# A nanobody against a cyanobacterial DUF2442 protein

A tryptophan sits on a strand of the target, a DUF2442 domain-containing protein from Cyanobacteriota, in a site that also takes in nearby loops and a helix. The binder is a 121-residue nanobody. Every structure and binding outcome here is inferred by computation, not observed in an experiment.

Target: MSSMVVKQILSWQIPPDVPNLPANLMSGAIVRLTIEFDGHGYCLLVKETNGDYTFSEWHASLKTAEKRATQLFSPKGRDWETVGLQ

Starting nanobody: QVQLVESGGGLVQAGGSLRLSCAASGFNYDDYVMHWYRQAPGKEREWVAAINSRDGSPHYADSVKGRFTISRDNAKNTVYLQMNSLKPEDTAVYYCNVQIFIDDDDFDDYWGQGTQVTVSA

The two are predicted to dock like this:
């Protein structure tokens, strides 16, 4: 097993008041957020649904991957869907 | 105070190699992740590689797998990025980042100033 999605938000609309939003991503854009376990840690992956923005970052824990996603895009814990292996 | 200093950037022809260094100081934690990022002109900063301090495990973005190697010198707080088979698309300012764990739920992260890598065709 090489990697497995463990958390996702399939369609996250960027709120209007996100601090420090990346310059090529506009408020109101829709992104897909996933966190994948790779056997050693967690990769946060973000892709803009109808655009070119992408982001990836490796984390040693699920909680720090979630914290980074909140810092960048403002989802809360309740917005995540838990899938796959925990 | 945490300080990260990158070095080793420069101009290199496509197909060539460079080794970047990130010298870290100002922290005594055993539990951290060192990252390399890069930012090309007109693009957002892109994660490139990570190394976990606890077990030394390396992790890579797909765009650099097989060409770049991240490593750590156990005797120095220094992390390296060996970049082989360089392409013009690798041209960017390369940044070192350290993610220091405060507890299970939290971290601080710190950034270096960056070092320029230019790959000519």
């Amino acid at each position: 097993m090489s990697s497995m999605v463990v958390k996702q938000i399939l369609s996250w609309q960027i709120p209007p008041d996100v601090p420090n939003l990346p310059a090529n991503l506009m408020s109101g854009a829709i992104v897909r957020l996933t966190i994948e376990f790779d056997g050693h840690g967690y990769c946060l992956l973000v892709k803009e649904t109808n655009g070119d923005y992408t982001f990836s970052e490796w984390h040693a824990s699920l909680k720090t991957a979630e914290k980074r996603a909140t810092q960048l895009f403002s989802p809360k814990g309740r917005d995540w869907e838990t899938v796959g292996l925990q | 105070q945490v300080q990260l200093v990158e070095s080793g950037g420069g101009l290199v022809q496509a197909g060539g190699s460079l080794r970047l260094s990130c010298a870290a100081s100002g922290f005594n934690y055993d539990d951290y992740v060192m990252h390399w990022y890069r930012q090309a002109p007109g693009k957002e900063r892109e994660w490139v590689a990570a190394i976990n301090s606890r077990d030394g495990s390396p992790h890579y973005a797909d765009s650099v797998k097989g060409r770049f190697t991240i490593s750590r010198d156990n005797a120095k707080n220094t992390v390296y990025l060996q970049m082989n088979s360089l392409k013009p698309e690798d041209t960017a300012v390369y940044y070192c980042n350290v993610q220091i764990f405060i507890d299970d739920d939290d971290f601080d992260d710190y950034w270096g100033q960056g070092t320029q890598v230019t790959v000519s065709a």

Numbering is sequential along each chain, with no antibody scheme. At the start, the binder's V33, W47, A50, N52 and H59 surround that tryptophan, target W58, while CDR3 reaches the helix bearing target K63, T64, K67 and R68. Each step modifies the parent, the best design so far.

## 1. Q99->L

With Q99->L in CDR3, predicted binding is greatly reduced. The glutamine hydrogen-bonds to target H59, which leucine's side chain cannot do, and the variant has no reliable pose. A purely hydrophobic group may be unwelcome here.

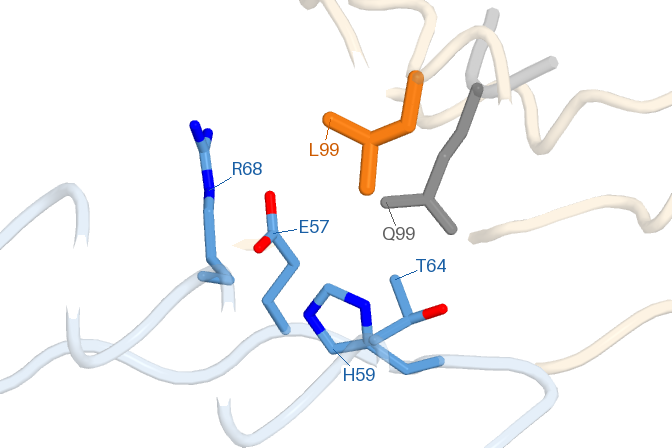
Q99->L near target E57, H59, T64 and R68, with the old side chain gray, the new one orange and target residues blue. Only one of the repeated predictions is pictured each time, with dashes for its possible hydrogen bonds; a bond that most other predictions lack is treated as absent in the text.

## 2. F107->Y

F107->Y in CDR3 raises predicted affinity and gives the new parent. Phenylalanine lies against target T64, K67 and R68, with a backbone hydrogen bond to K67; tyrosine keeps only T64. Binder D55 gains a hydrogen bond to target H40, and binder S57 settles against the same residue, which may explain the benefit.

Meanwhile, binder E44 leaves target Y53, binder D109 loses its salt bridge to target R68, and binder Q99 releases target H59. That last bond is evidently dispensable, so its loss alone probably does not explain step 1.

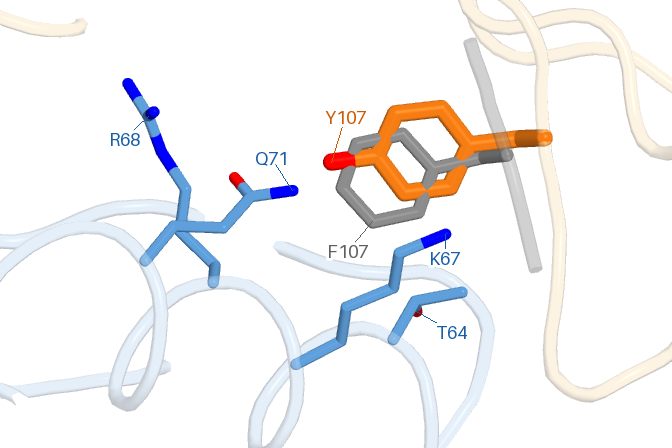
F107->Y beside target T64, K67, R68 and Q71.

## 3. H59->L

The CDR2 substitution H59->L is predicted to bind far more weakly. The binder's histidine rests on target H40 and W58 and hydrogen-bonds to W58. Leucine offers neither a flat ring nor polar atoms, a plausible reason why no convincing complex emerges.

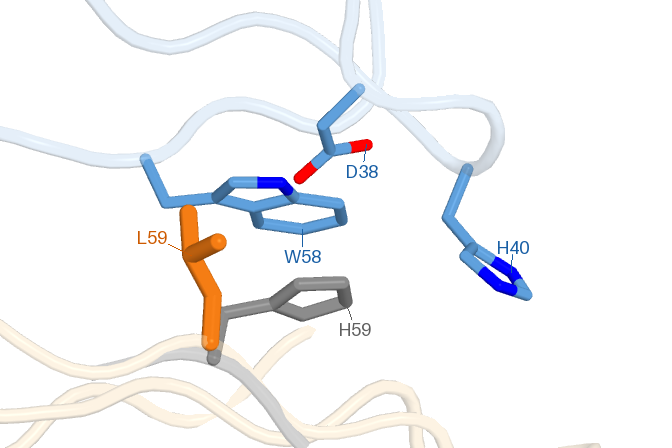
H59->L, overlaid on the parent's pose, with target D38, H40 and W58.

## 4. F101->E and D104->Q

Predicted affinity falls when F101->E and D104->Q are combined in CDR3. Phenylalanine covers target A60, whereas glutamate finds no stable partner. Position 104 stays peripheral, grazing target K63 instead of S61 and T64. Binder Y107 gains target K67, but binder D55 loses its bond to H40. Losing hydrophobic cover over A60 could be costly, though neither substitution is tested alone.

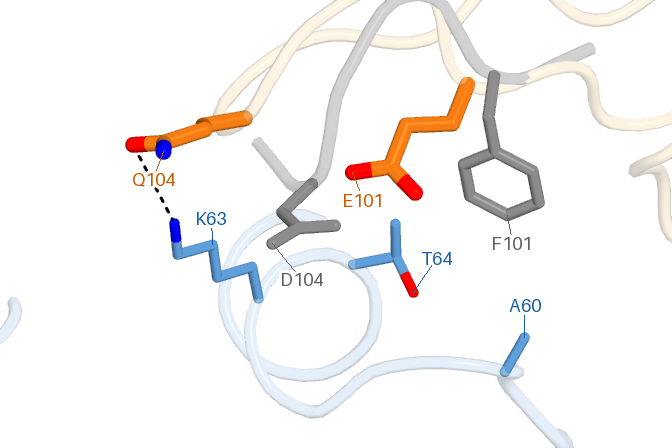
F101->E and D104->Q with target A60, K63 and T64.

## 5. H35->R and D55->S

Pairing H35->R in CDR1 with D55->S in CDR2 reduces predicted binding. Histidine only brushes target W58, while arginine hydrogen-bonds to its backbone, and binder Y107 picks up target K67. However, serine drops the aspartate's bond to target H40, and binder S57 also leaves H40. Those losses may outweigh the gains, but the two substitutions cannot be separated.

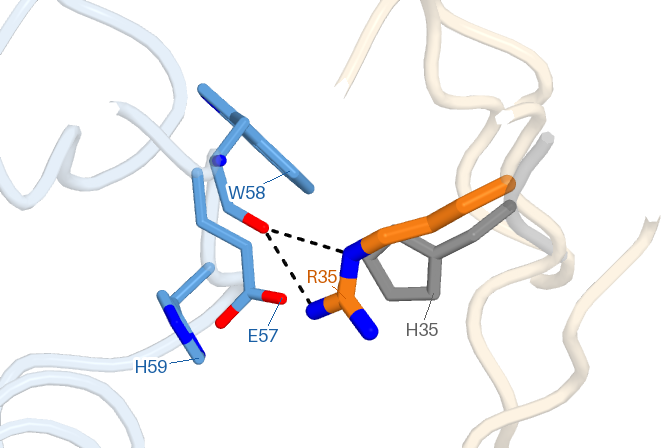
H35->R beside target E57, W58 and H59.

## 6. A50->S

A50->S in CDR2 makes predicted affinity fall sharply. In the parent, alanine lies in light contact with target W58; with serine, the model cannot place the binder reliably. A hydroxyl may be hard to accommodate in the largely nonpolar surroundings of the tryptophan.

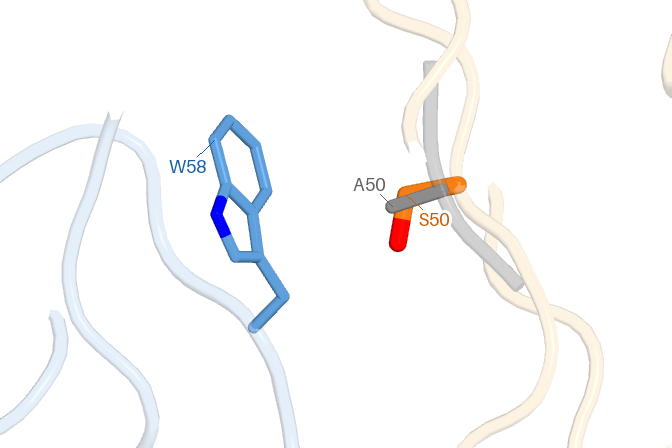
A50->S next to target W58.

## 7. S57->T

Predicted binding is greatly reduced by S57->T in CDR2. Serine sits against target H40, and the threonine variant lacks a dependable pose. Branching next to the backbone might disturb the loop, but the contacts do not explain so large an effect.

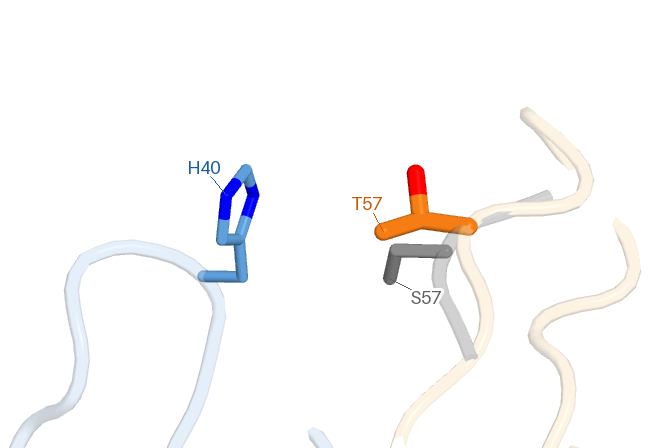
S57->T next to target H40.

## 8. S57->E and Y107->H

A design carrying S57->E in CDR2 and Y107->H in CDR3 is predicted to bind more weakly. The glutamate still lies against target H40, but the histidine only skims target T64, where tyrosine packs. The smaller ring may be responsible, as may the added negative charge near target D38.

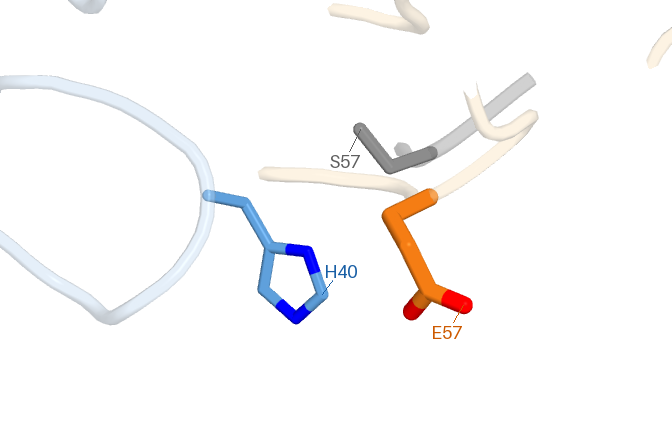
S57->E next to target H40.

## 9. V33->W

After V33->W in CDR1, predicted affinity falls steeply. Valine fits against target W58, while the variant yields no trustworthy pose. A bulky indole probably has too little room among the binder side chains already gathered there.

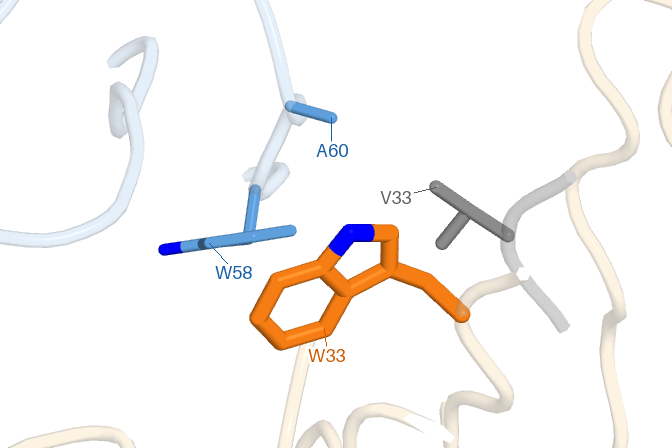
V33->W with target W58 and A60.

## 10. I102->Y

With I102->Y in CDR3, predicted binding is improved, and the substitution is carried forward. Neither residue holds a steady contact with the target, so contacts offer no explanation. An effect on loop shape is possible.

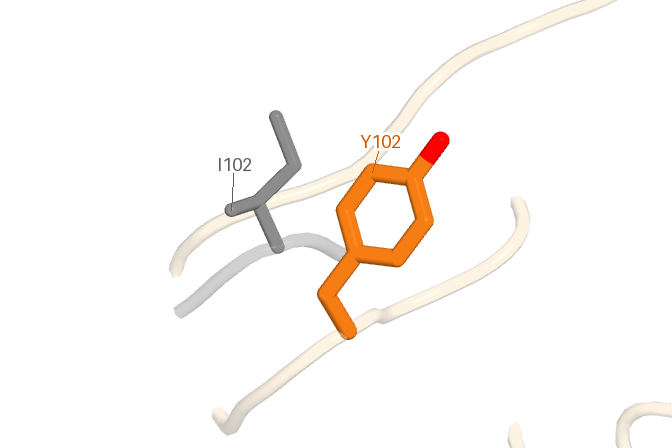
I102->Y, with no target residue near enough to draw.

## 11. H59->Y

H59->Y in CDR2 lowers predicted affinity drastically. In this parent, the binder's histidine hydrogen-bonds to target D38 as well as W58, and still packs against H40 and W58. Tyrosine gives no credible complex. It is aromatic too, but longer and without ring nitrogens, so a ring alone seems insufficient.

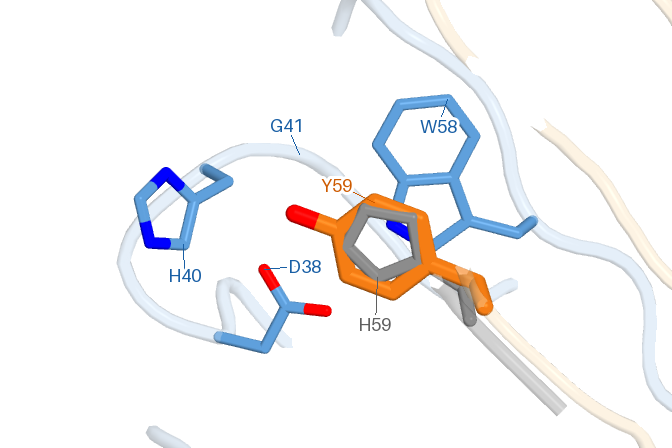
H59->Y among target D38, H40, G41 and W58.

## 12. N52->H and S57->R

Together, the CDR2 substitutions N52->H and S57->R reduce predicted binding. Histidine retains asparagine's contact with target W58, and arginine adds a hydrogen bond to target H40 while staying against it. Yet binder D55 loses its bond to H40, and binder H59 no longer packs there. The pair seems to displace existing partners of H40, with each substitution's share unknown.

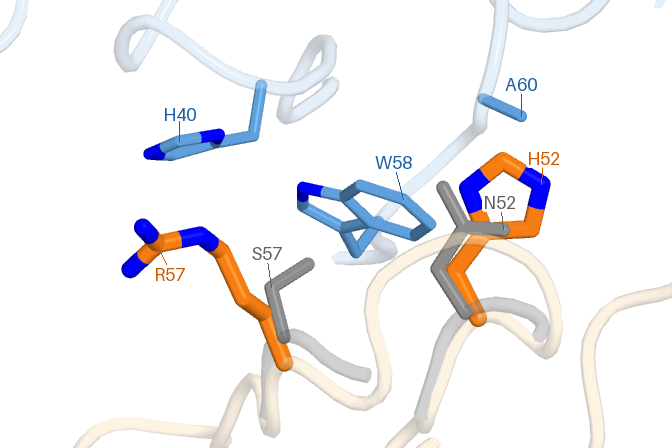
N52->H and S57->R with target H40, W58 and A60.

## 13. D31->N

The CDR1 variant D31->N is predicted to bind more tightly and becomes the parent. It removes a negative charge with little change in shape. Neither side chain engages the target consistently, leaving the gain unexplained by contacts.

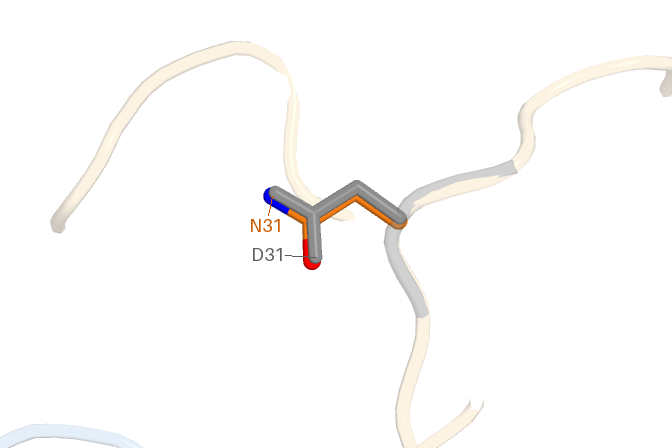
D31->N, with no target residue close enough to show.

## 14. H59->I

For H59->I in CDR2, predicted binding is greatly reduced. Isoleucine cannot reproduce the histidine's hydrogen bonds to target D38 and W58 or its flat face beside H40, and no pose is well supported. Taken with leucine and tyrosine, this suggests that both histidine's shape and its polar atoms matter.

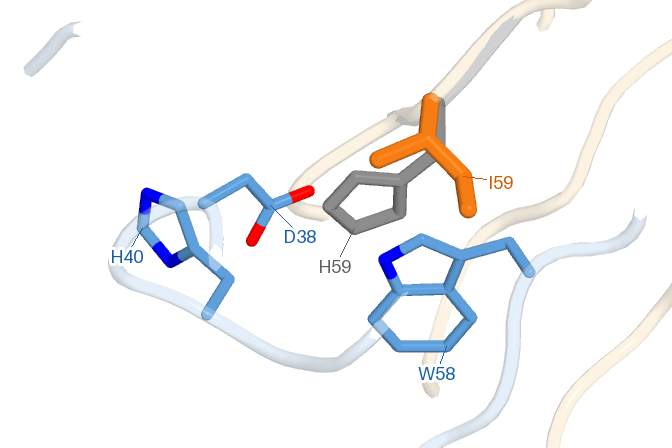
H59->I, superimposed on the parent's pose, with target D38, H40 and W58.

## 15. R54->K

R54->K in CDR2 leaves predicted binding essentially unchanged, and the parent stays. Both residues are positively charged, and neither has a lasting target contact.

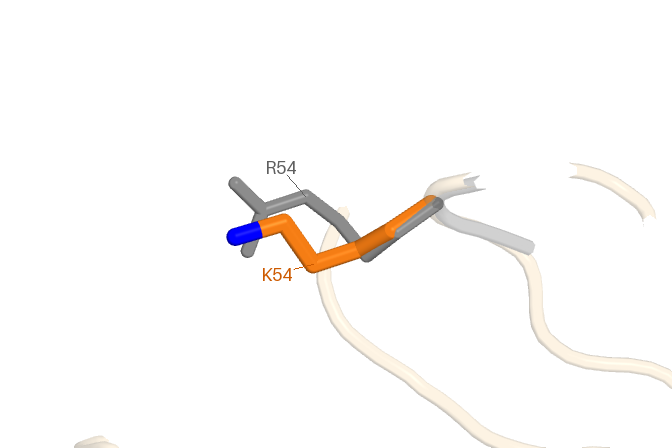
R54->K, with no target residue within drawing range.

## 16. Y29->S and R54->K

Predicted affinity rises with Y29->S in CDR1 plus R54->K in CDR2, and both are kept. Neither position contacts the target steadily, before or after. Since R54->K alone is neutral on the same parent, Y29->S probably supplies the gain, by a route the contacts do not reveal.

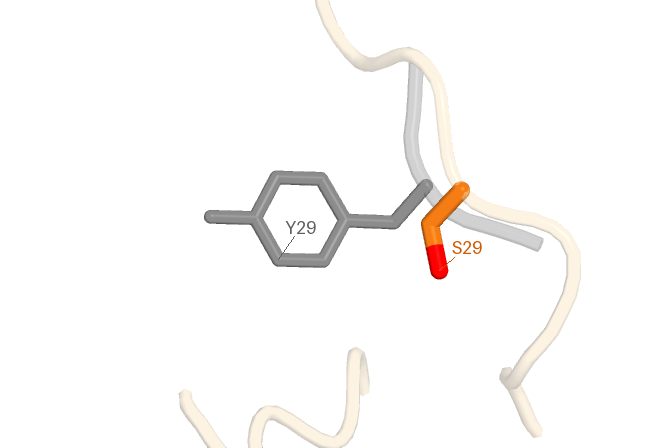
Y29->S, with no target residue near enough to appear.

## The resulting design

The best design carries Y29->S, D31->N, R54->K, I102->Y and F107->Y. It is predicted to bind far more tightly than the starting nanobody, with a confidently modelled interface.

Final nanobody: QVQLVESGGGLVQAGGSLRLSCAASGFNSDNYVMHWYRQAPGKEREWVAAINSKDGSPHYADSVKGRFTISRDNAKNTVYLQMNSLKPEDTAVYYCNVQIFYDDDDYDDYWGQGTQVTVSA

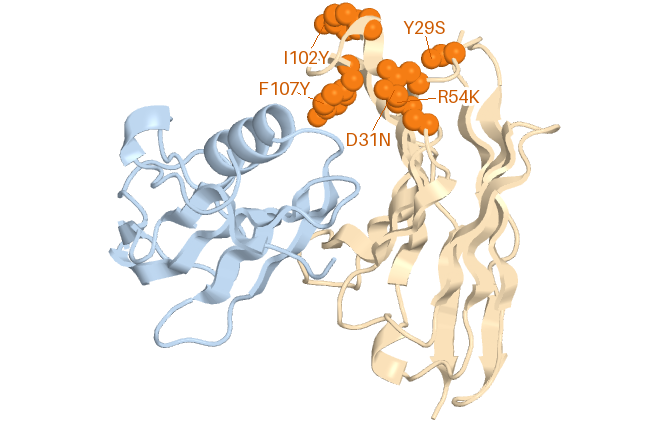
The whole final complex, target pale blue and binder pale orange, with side chains that differ from the start as orange spheres.

## What this target wants

The predictions favor a close fit around target W58, with compact, nonpolar V33 and A50 alongside binder W47 and N52. Binder position 59 wants histidine, which links target D38, H40 and W58, while the binder's D55 and small S57 complete the hold on H40.

In CDR3, they favor aromatic F101 on target A60 and Y107 on T64, with acidic D105 at target S61 and K63 and D106 at K67. In the framework, Y37 hydrogen-bonds to target E57 and E44 to the backbone of target A23. The roles of W47, Y37, E44, D105 and D106 rest on modelled contacts alone.

The predictions argue against bulk at binder position 33, a hydroxyl at 50, leucine at 99, and every replacement tried at 57 and 59. The room for improvement lies largely outside the direct contacts, at binder positions 31, 102 and probably 29.